Side-chain substitutions in a minibinder against a GAF domain-containing protein

The target is a GAF domain-containing protein from Embleya hyalina.

Target sequence: ERWLAASSELTRSLLSGQPPADVLRSFTATIREMADADLVTLAVPVADSDDLVVEAASGPLADGVRGLVLSGESTLMGKVLGSGETIVSDDLSRDPGAVVAKAVGPDLGSAFLLPLGTRESIRGVLQVANRADRPQLSDAVVRMVTGFADHAALALEIAERRRDAELL

Starting binder sequence: SSERFAAAEFQLQILLVPLEEIAEEHGLSDETYQYIKDYILDVYDRMVGDPDVSNDEVVATLARFYVRLWRAYS

Predicted structure:
Amino acid sequence: ERWLAASSELTRSLLSGQPPADVLRSFTATIREMADADLVTLAVPVADSDDLVVEAASGPLADGVRGLVLSGESTLMGKVLGSGETIVSDDLSRDPGAVVAKAVGPDLGSAFLLPLGTRESIRGVLQVANRADRPQLSDAVVRMVTGFADHAALALEIAERRRDAELL
Amino acid sequence: SSERFAAAEFQLQILLVPLEEIAEEHGLSDETYQYIKDYILDVYDRMVGDPDVSNDEVVATLARFYVRLWRAYS
């Protein structure tokens, strides 16, 4: 079916390390609209490494961060990947692990970072951030975006299970 | 065909997951669940069949349905 085909394509792309650009762009753009945020980034683990790469980003600052390689050991993204726990920051400019903020300048403030996937299989890390002169991202926004990311992760698992069943 | 609307189809999957959860948690009848699901699928089918509608427009429409469901039942 159309739904299975699209989900299977995204699953294959994540497993192969070459995700479809339009799917990832739309995903981060949707989150940016939901959160009314200045920047959304999606970082994906590098195979056989503790590092992540920014595979997608949306917002006025996105061009400056796409393709960045982030250390799993020294960044907030890496902390989320390792712990599976959401991190909320009131001000990224004061966090020594905020490599993305340093790459795009000193202007980022309120942010949250959350895992995409399950604790056993984290597919990526999402960061949602505002510029420093913009309002704090509310707890309600964090909850809604977390729910959306969890539903996206489950949709990927369902598509993967259906694909595996069809191959048997 | 699915390549042209890959992002919209992924967004549709994301929307349908919470609908199924809502039906179970809030005790929606099978008729009500199917009506809402069919409504969403009919909107999707009509949009992707319209040559003037872009993938981004379908994604945005589905995302608005997701937000409405979230607000109604979260």

All structures and effects described here come from a structural model and remain plausible but untested predictions.

The first design substitutes Gln13Ala and Asn55Asp in the binder. Gln13, in the first helix, rests against target Trp3, while Asn55, in the third, has no stable partner. Predicted affinity is higher, and this becomes the working design. Ala13 only grazes target Trp3, Ser7 and Ala155, and Asp55 makes no lasting contact. A small side chain may fit more easily at position 13, although the contacts do not explain the gain.

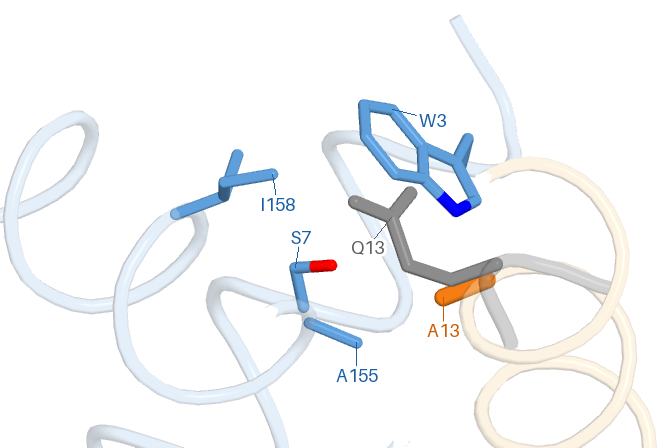
Gln13Ala near target Trp3, Ser7, Ala155 and Ile158, with the old side chain gray, the new one orange and target residues blue. Only one of the repeated predictions is pictured each time, with dashes for its possible hydrogen bonds; a bond that most other predictions lack is treated as absent in the text.

Val17Glu and Ala63Lys replace a valine lying against target His151, Leu154 and Ala155, and a third-helix alanine brushing target Thr30 and Met34. The predicted effect is strongly negative. The model cannot place the binder reliably, perhaps because charged groups are costly to bury against these largely nonpolar surfaces.

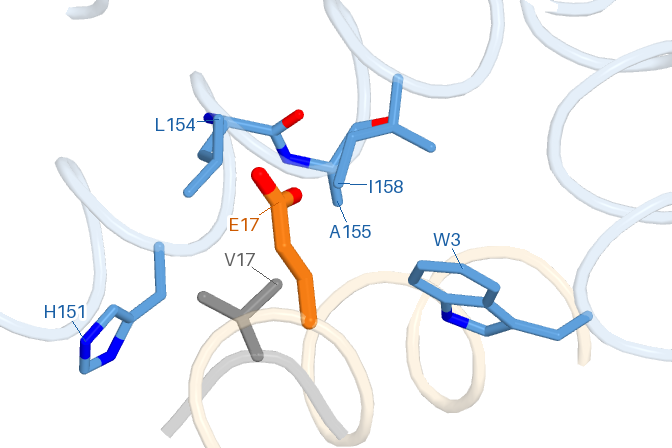
Val17Glu overlaid on the working design's pose, with target Trp3, His151, Leu154, Ala155 and Ile158.

Ser2Arg alters a loop residue with no regular target contact, and Asp56Pro a third-helix residue that forms a salt bridge with target Arg25. This design is expected to be a much weaker binder. It docks differently, with neither new residue engaged. Proline removes the charge pairing and may also distort the helix.

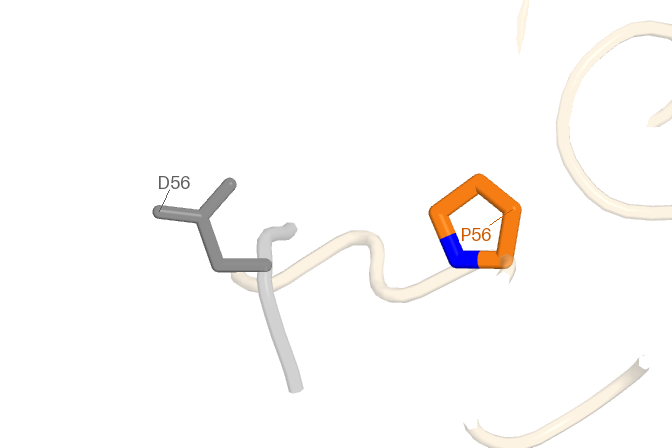
Asp56Pro in superposed binders, with no target residue near enough to draw.

Ala7Val and Pro18Gln both fall in the first helix, where Ala7 meets target Val23 and Pro18 meets target His151. The modelled interface deteriorates sharply. The binder adopts another pose, with Val7 against target Thr11, Arg12 and Leu15, and Gln18 just reaching Leu154. Valine may be too bulky for the original site, or glutamine a poor cover for the histidine ring.

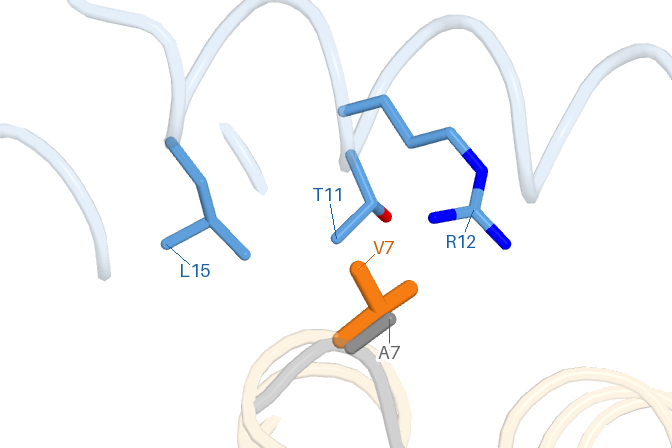
Ala7Val in superposed binders, with target Thr11, Arg12 and Leu15.

Ala13Tyr is paired with Asp45Gln. Ala13 lies lightly against target Trp3, Ser7 and Ala155, and Asp45, in the second helix, forms a salt bridge with target Arg2. Predicted affinity is far lower, and no credible pose emerges. Crowding by the tyrosine ring and loss of the charge pair are both possible causes.

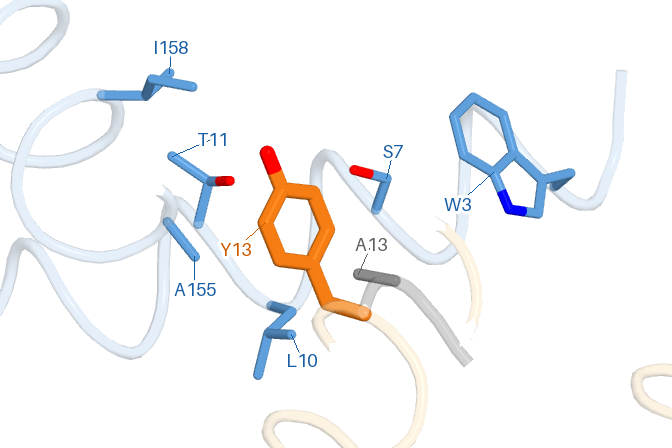
Ala13Tyr with target Trp3, Ser7, Leu10, Thr11, Ala155 and Ile158.

Val17Asn and Tyr44Asp replace the valine against target His151, Leu154 and Ala155, and a second-helix tyrosine that skims target Arg2. The predicted effect is heavily negative, with the binder's placement uncertain. Both polar replacements of Val17 accompany a large loss, which suggests a need for nonpolar packing there, though neither is tested alone.

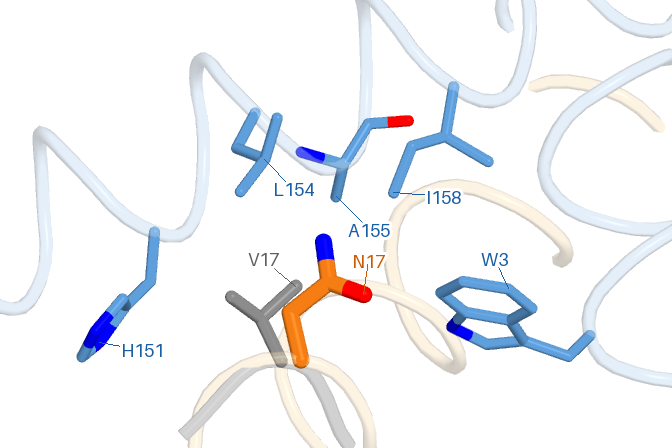
Val17Asn overlaid on the working design's pose, with target Trp3, His151, Leu154, Ala155 and Ile158.

In Leu12Val with Pro18Val, the outgoing leucine grazes target Trp3 and the proline sits against target His151. A much weaker binder is expected. The valines pack against those same partners, but binder Phe10 loses target Ala152, Gln11 trades Phe148 for a hydrogen bond to Thr30, and Glu3 approaches the like-charged Asp22. Valine, branched close to the backbone, favors helices less than leucine and may unsettle the first helix.

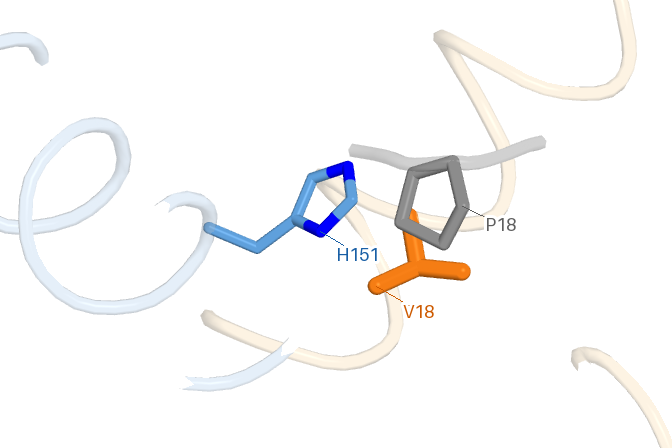
Pro18Val beside target His151.

Ala13Gln and Pro18Leu change the light contact with target Trp3, Ser7 and Ala155 and, again, the contact with His151. The modelled interface deteriorates greatly. In a different pose, Gln13 meets target Ile158 and hydrogen bonds to Arg162, while Leu18 lies on Leu154. Since the starting pose accommodates Gln13, its return alone probably does not explain the move.

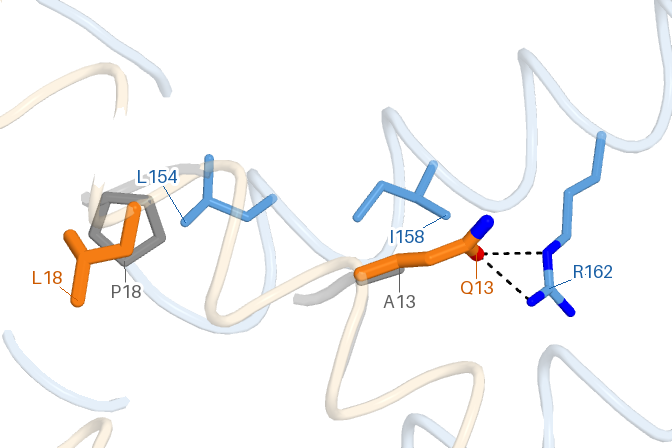
Ala13Gln and Pro18Leu in superposed binders, with target Leu154, Ile158 and Arg162.

Glu9Asp and Phe10Tyr alter neighbors in the first helix. Glu9 touches target Ala6, and Phe10 nestles among target Leu10, Val23, Phe27, Ala152 and Leu156. Predicted affinity is much lower. The binder shifts, leaving Asp9 grazing Leu10 and Tyr10 with only Val23 and Leu156. Binder Glu21 loses its hydrogen bond to target His151, and Asp45 its salt bridge. The hydrophobic pocket probably has no place for a hydroxyl group.

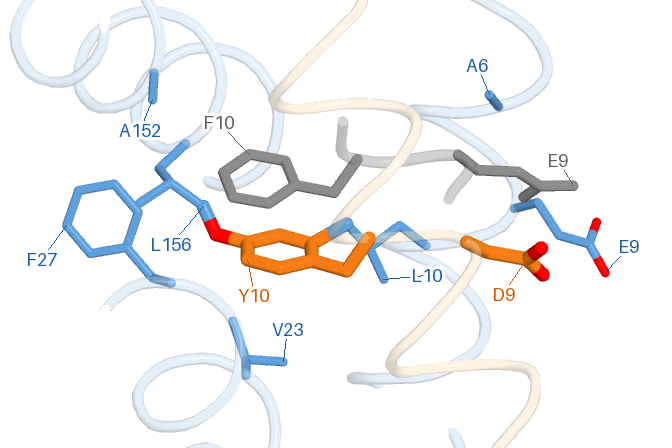
Phe10Tyr and Glu9Asp with target Ala6, Glu9, Leu10, Val23, Phe27, Ala152 and Leu156.

Glu3Pro and Gln11Met replace a loop glutamate close to the like-charged target Glu9 and a first-helix glutamine against target Phe148. The modelled interface improves, and both substitutions enter the working design. Pro3 has no steady partner, Met11 keeps the Phe148 contact, and binder Trp70 now packs against target Gly147. Relief of repulsion and a more hydrophobic neighbor for the aromatic ring could each contribute.

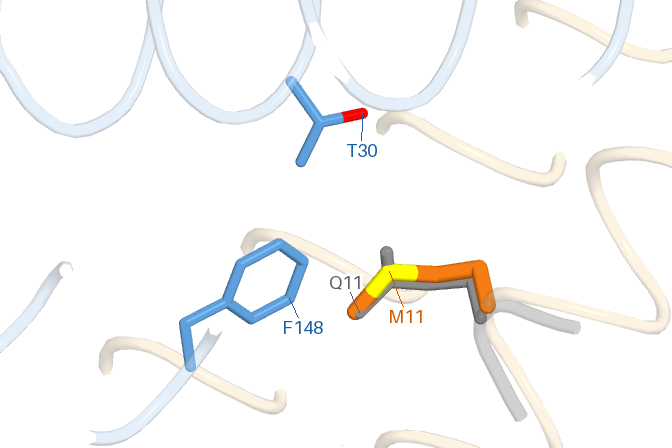
Gln11Met with target Thr30 and Phe148.

Phe10Val and Glu20Leu involve the ring held by target Leu10, Val23, Phe27 and Leu156, and a first-helix glutamate with no stable partner. The predicted effect is strongly negative. Val10 retains only Val23, Leu20 reaches target Trp3 and Leu4, and the shifted binder loses contacts at Ala7, Ile14 and Val17. The new leucine contacts seem not to compensate for an underfilled pocket.

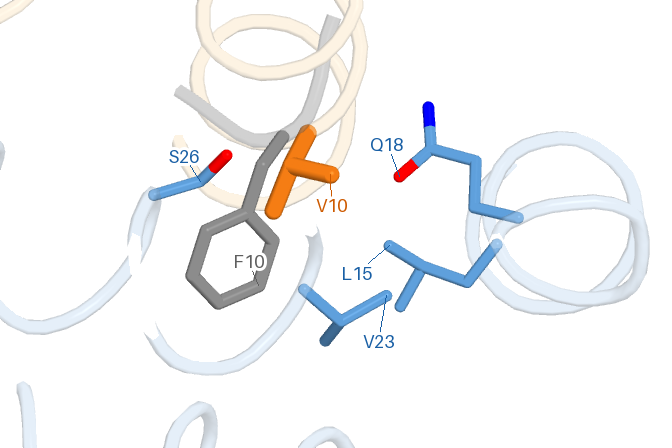
Phe10Val in superposed binders, with target Leu15, Gln18, Val23 and Ser26.

Lys37Phe and Val67Ala replace a second-helix lysine paired with target Glu1 and a third-helix valine against target Met34 and Met144. Predicted affinity falls steeply, and the model finds no dependable pose. Phenylalanine cannot form the salt bridge and alanine offers the methionines less surface, so either could be responsible.

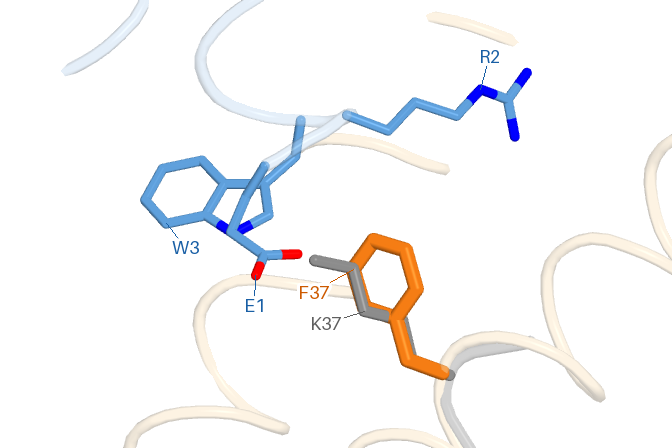
Lys37Phe overlaid on the working design's pose, with target Glu1, Arg2 and Trp3.

Val59Thr and Tyr66Lys both lie in the third helix. Val59 brushes target Ser26 and Thr30, whereas Tyr66 packs against target Met34, Phe148 and His151 and hydrogen bonds to His151 and the backbone of Gly147 and Phe148. The design is expected to bind far more weakly, and its pose is unresolved. A flexible, charged lysine is unlikely to reproduce the tyrosine's combination of ring packing and hydrogen bonding.

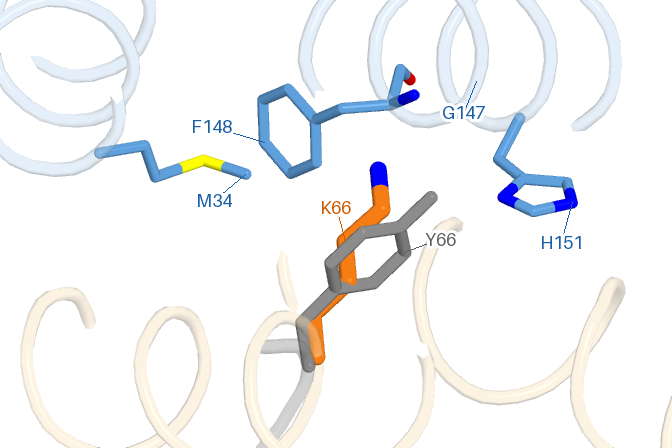
Tyr66Lys overlaid on the working design's pose, with target Met34, Gly147, Phe148 and His151.

Met11Tyr and Ile14Tyr act one helical turn apart, where Met11 touches target Phe148 and Ile14 fits among target Phe27, Phe148, His151 and Ala152. The modelled interface deteriorates severely. No convincing pose remains, possibly because two large rings overfill this closely packed region.

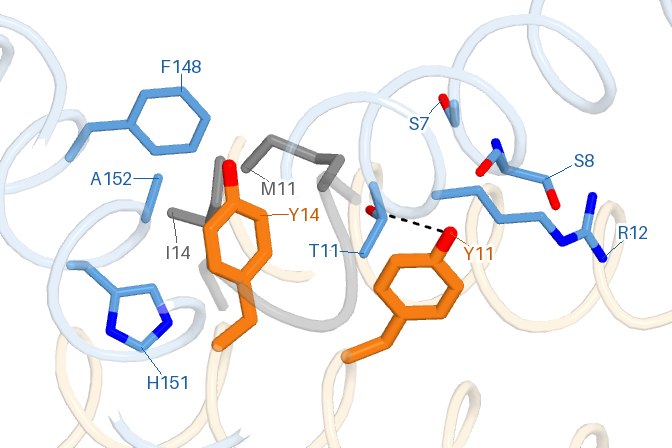
Ile14Tyr and Met11Tyr with target Ser7, Ser8, Thr11, Arg12, Phe148, His151 and Ala152.

Ala6Val enlarges a first-helix residue that grazes target Val23, while Phe10Val replaces the ring among target Leu10, Val23, Phe27 and Leu156. Predicted affinity is far lower. Both valines pack only against Val23. A second large loss with Val10, under a different accompanying substitution, strengthens the inference that the pocket needs a bigger side chain.

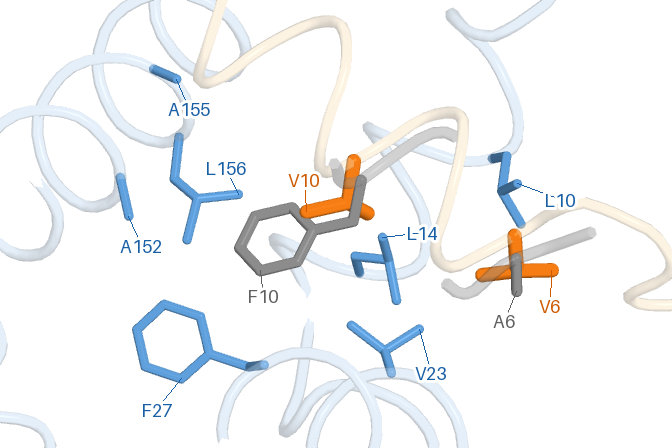
Phe10Val and Ala6Val with target Leu10, Leu14, Val23, Phe27, Ala152, Ala155 and Leu156.

Pro18Phe and Ala63Leu replace the proline against target His151 and the alanine just reaching target Thr30. This is expected to be a stronger binder, and it becomes the working design. Phe18 packs against His151, as Glu21 now does too, and Leu63 covers target Thr30 and Glu33. Binder Ile14 loses Phe27, Val67 loses Met34, and Tyr66 its hydrogen bond to Gly147. An aromatic partner for the histidine and fuller packing at position 63 may outweigh these losses, though their shares cannot be separated.

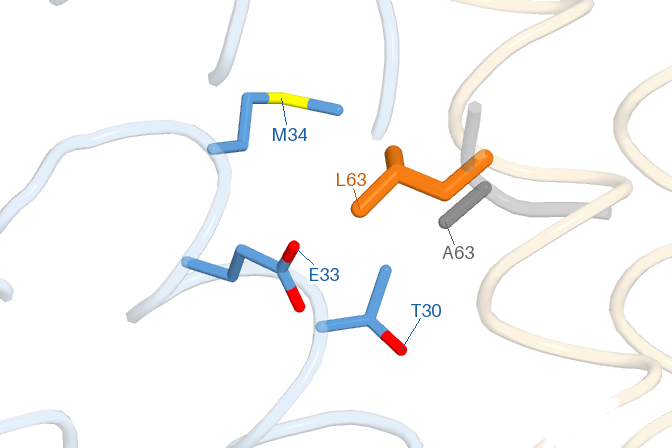
Ala63Leu with target Thr30, Glu33 and Met34.

Ile14Gly is combined with Leu41Tyr. Ile14 contacts target Phe148, His151 and Ala152, while Leu41, in the second helix, has no consistent target partner. The predicted effect is sharply negative, with no trustworthy pose. Glycine probably leaves a cavity and makes the helix less stable.

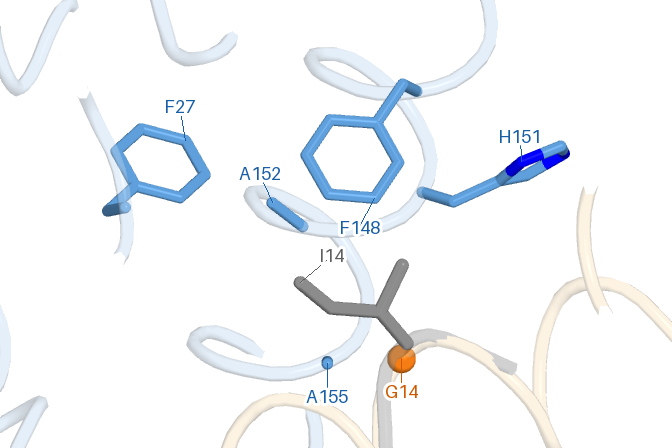
Ile14Gly overlaid on the working design's pose, with target Phe27, Phe148, His151, Ala152 and Ala155.

Phe18Tyr and Glu21Gln change two residues packed against target His151, to which Glu21 also hydrogen bonds. Predicted affinity is essentially unchanged, so the working design stands. Both new residues preserve these interactions, although binder Ala7 loses target Val23. The histidine appears to accept either ring and a neutral hydrogen-bond partner.

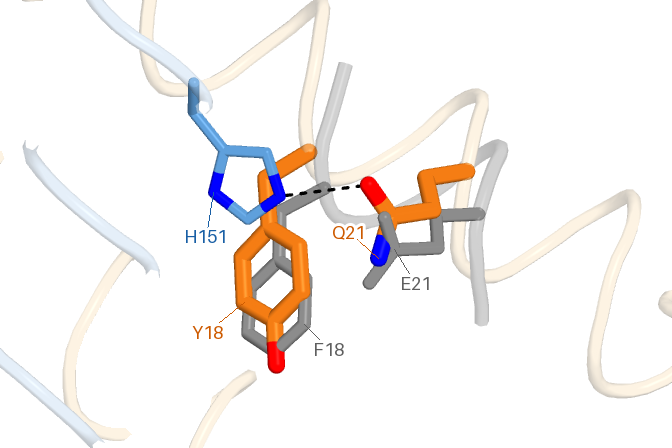
Glu21Gln and Phe18Tyr beside target His151.

The best design overall carries Glu3Pro, Gln11Met, Gln13Ala, Pro18Phe, Asn55Asp and Ala63Leu. Its interface is modelled with confidence, and its predicted affinity is far higher than that of the starting binder.

Final binder sequence: SSPRFAAAEFMLAILLVFLEEIAEEHGLSDETYQYIKDYILDVYDRMVGDPDVSDDEVVATLLRFYVRLWRAYS

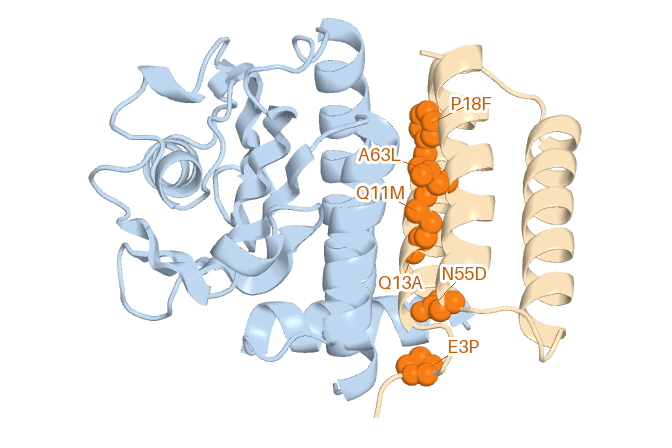
The final complex, with the target pale blue, the binder pale orange and side chains differing from the start as orange spheres.

The predictions favor a largely hydrophobic interface carried by the binder's first and third helices, although paired substitutions leave each individual preference an inference. Position 10 suits phenylalanine, which fills the pocket of target Leu10, Phe27, Ala152 and Leu156. Medium-sized nonpolar residues suit positions 11, 14 and 17, along the target surface from Phe148 to Ala155, and alanine suits positions 7 and 13. Target His151 is best served by an aromatic ring at 18, a hydrogen-bonding side chain at 21 and Tyr66. Leu63 covers target Thr30 and Glu33, Trp70 covers Arg143, Met144 and Gly147, and Asp56 pairs with Arg25.

The predictions argue against shrinking Phe10 or adding a hydroxyl to it, polar residues at 17, glycine at 14, tyrosines at 11 and 14 together, and lysine at 63 or 66. They also favor preserving the peripheral salt bridges and keeping acidic side chains away from target Glu9.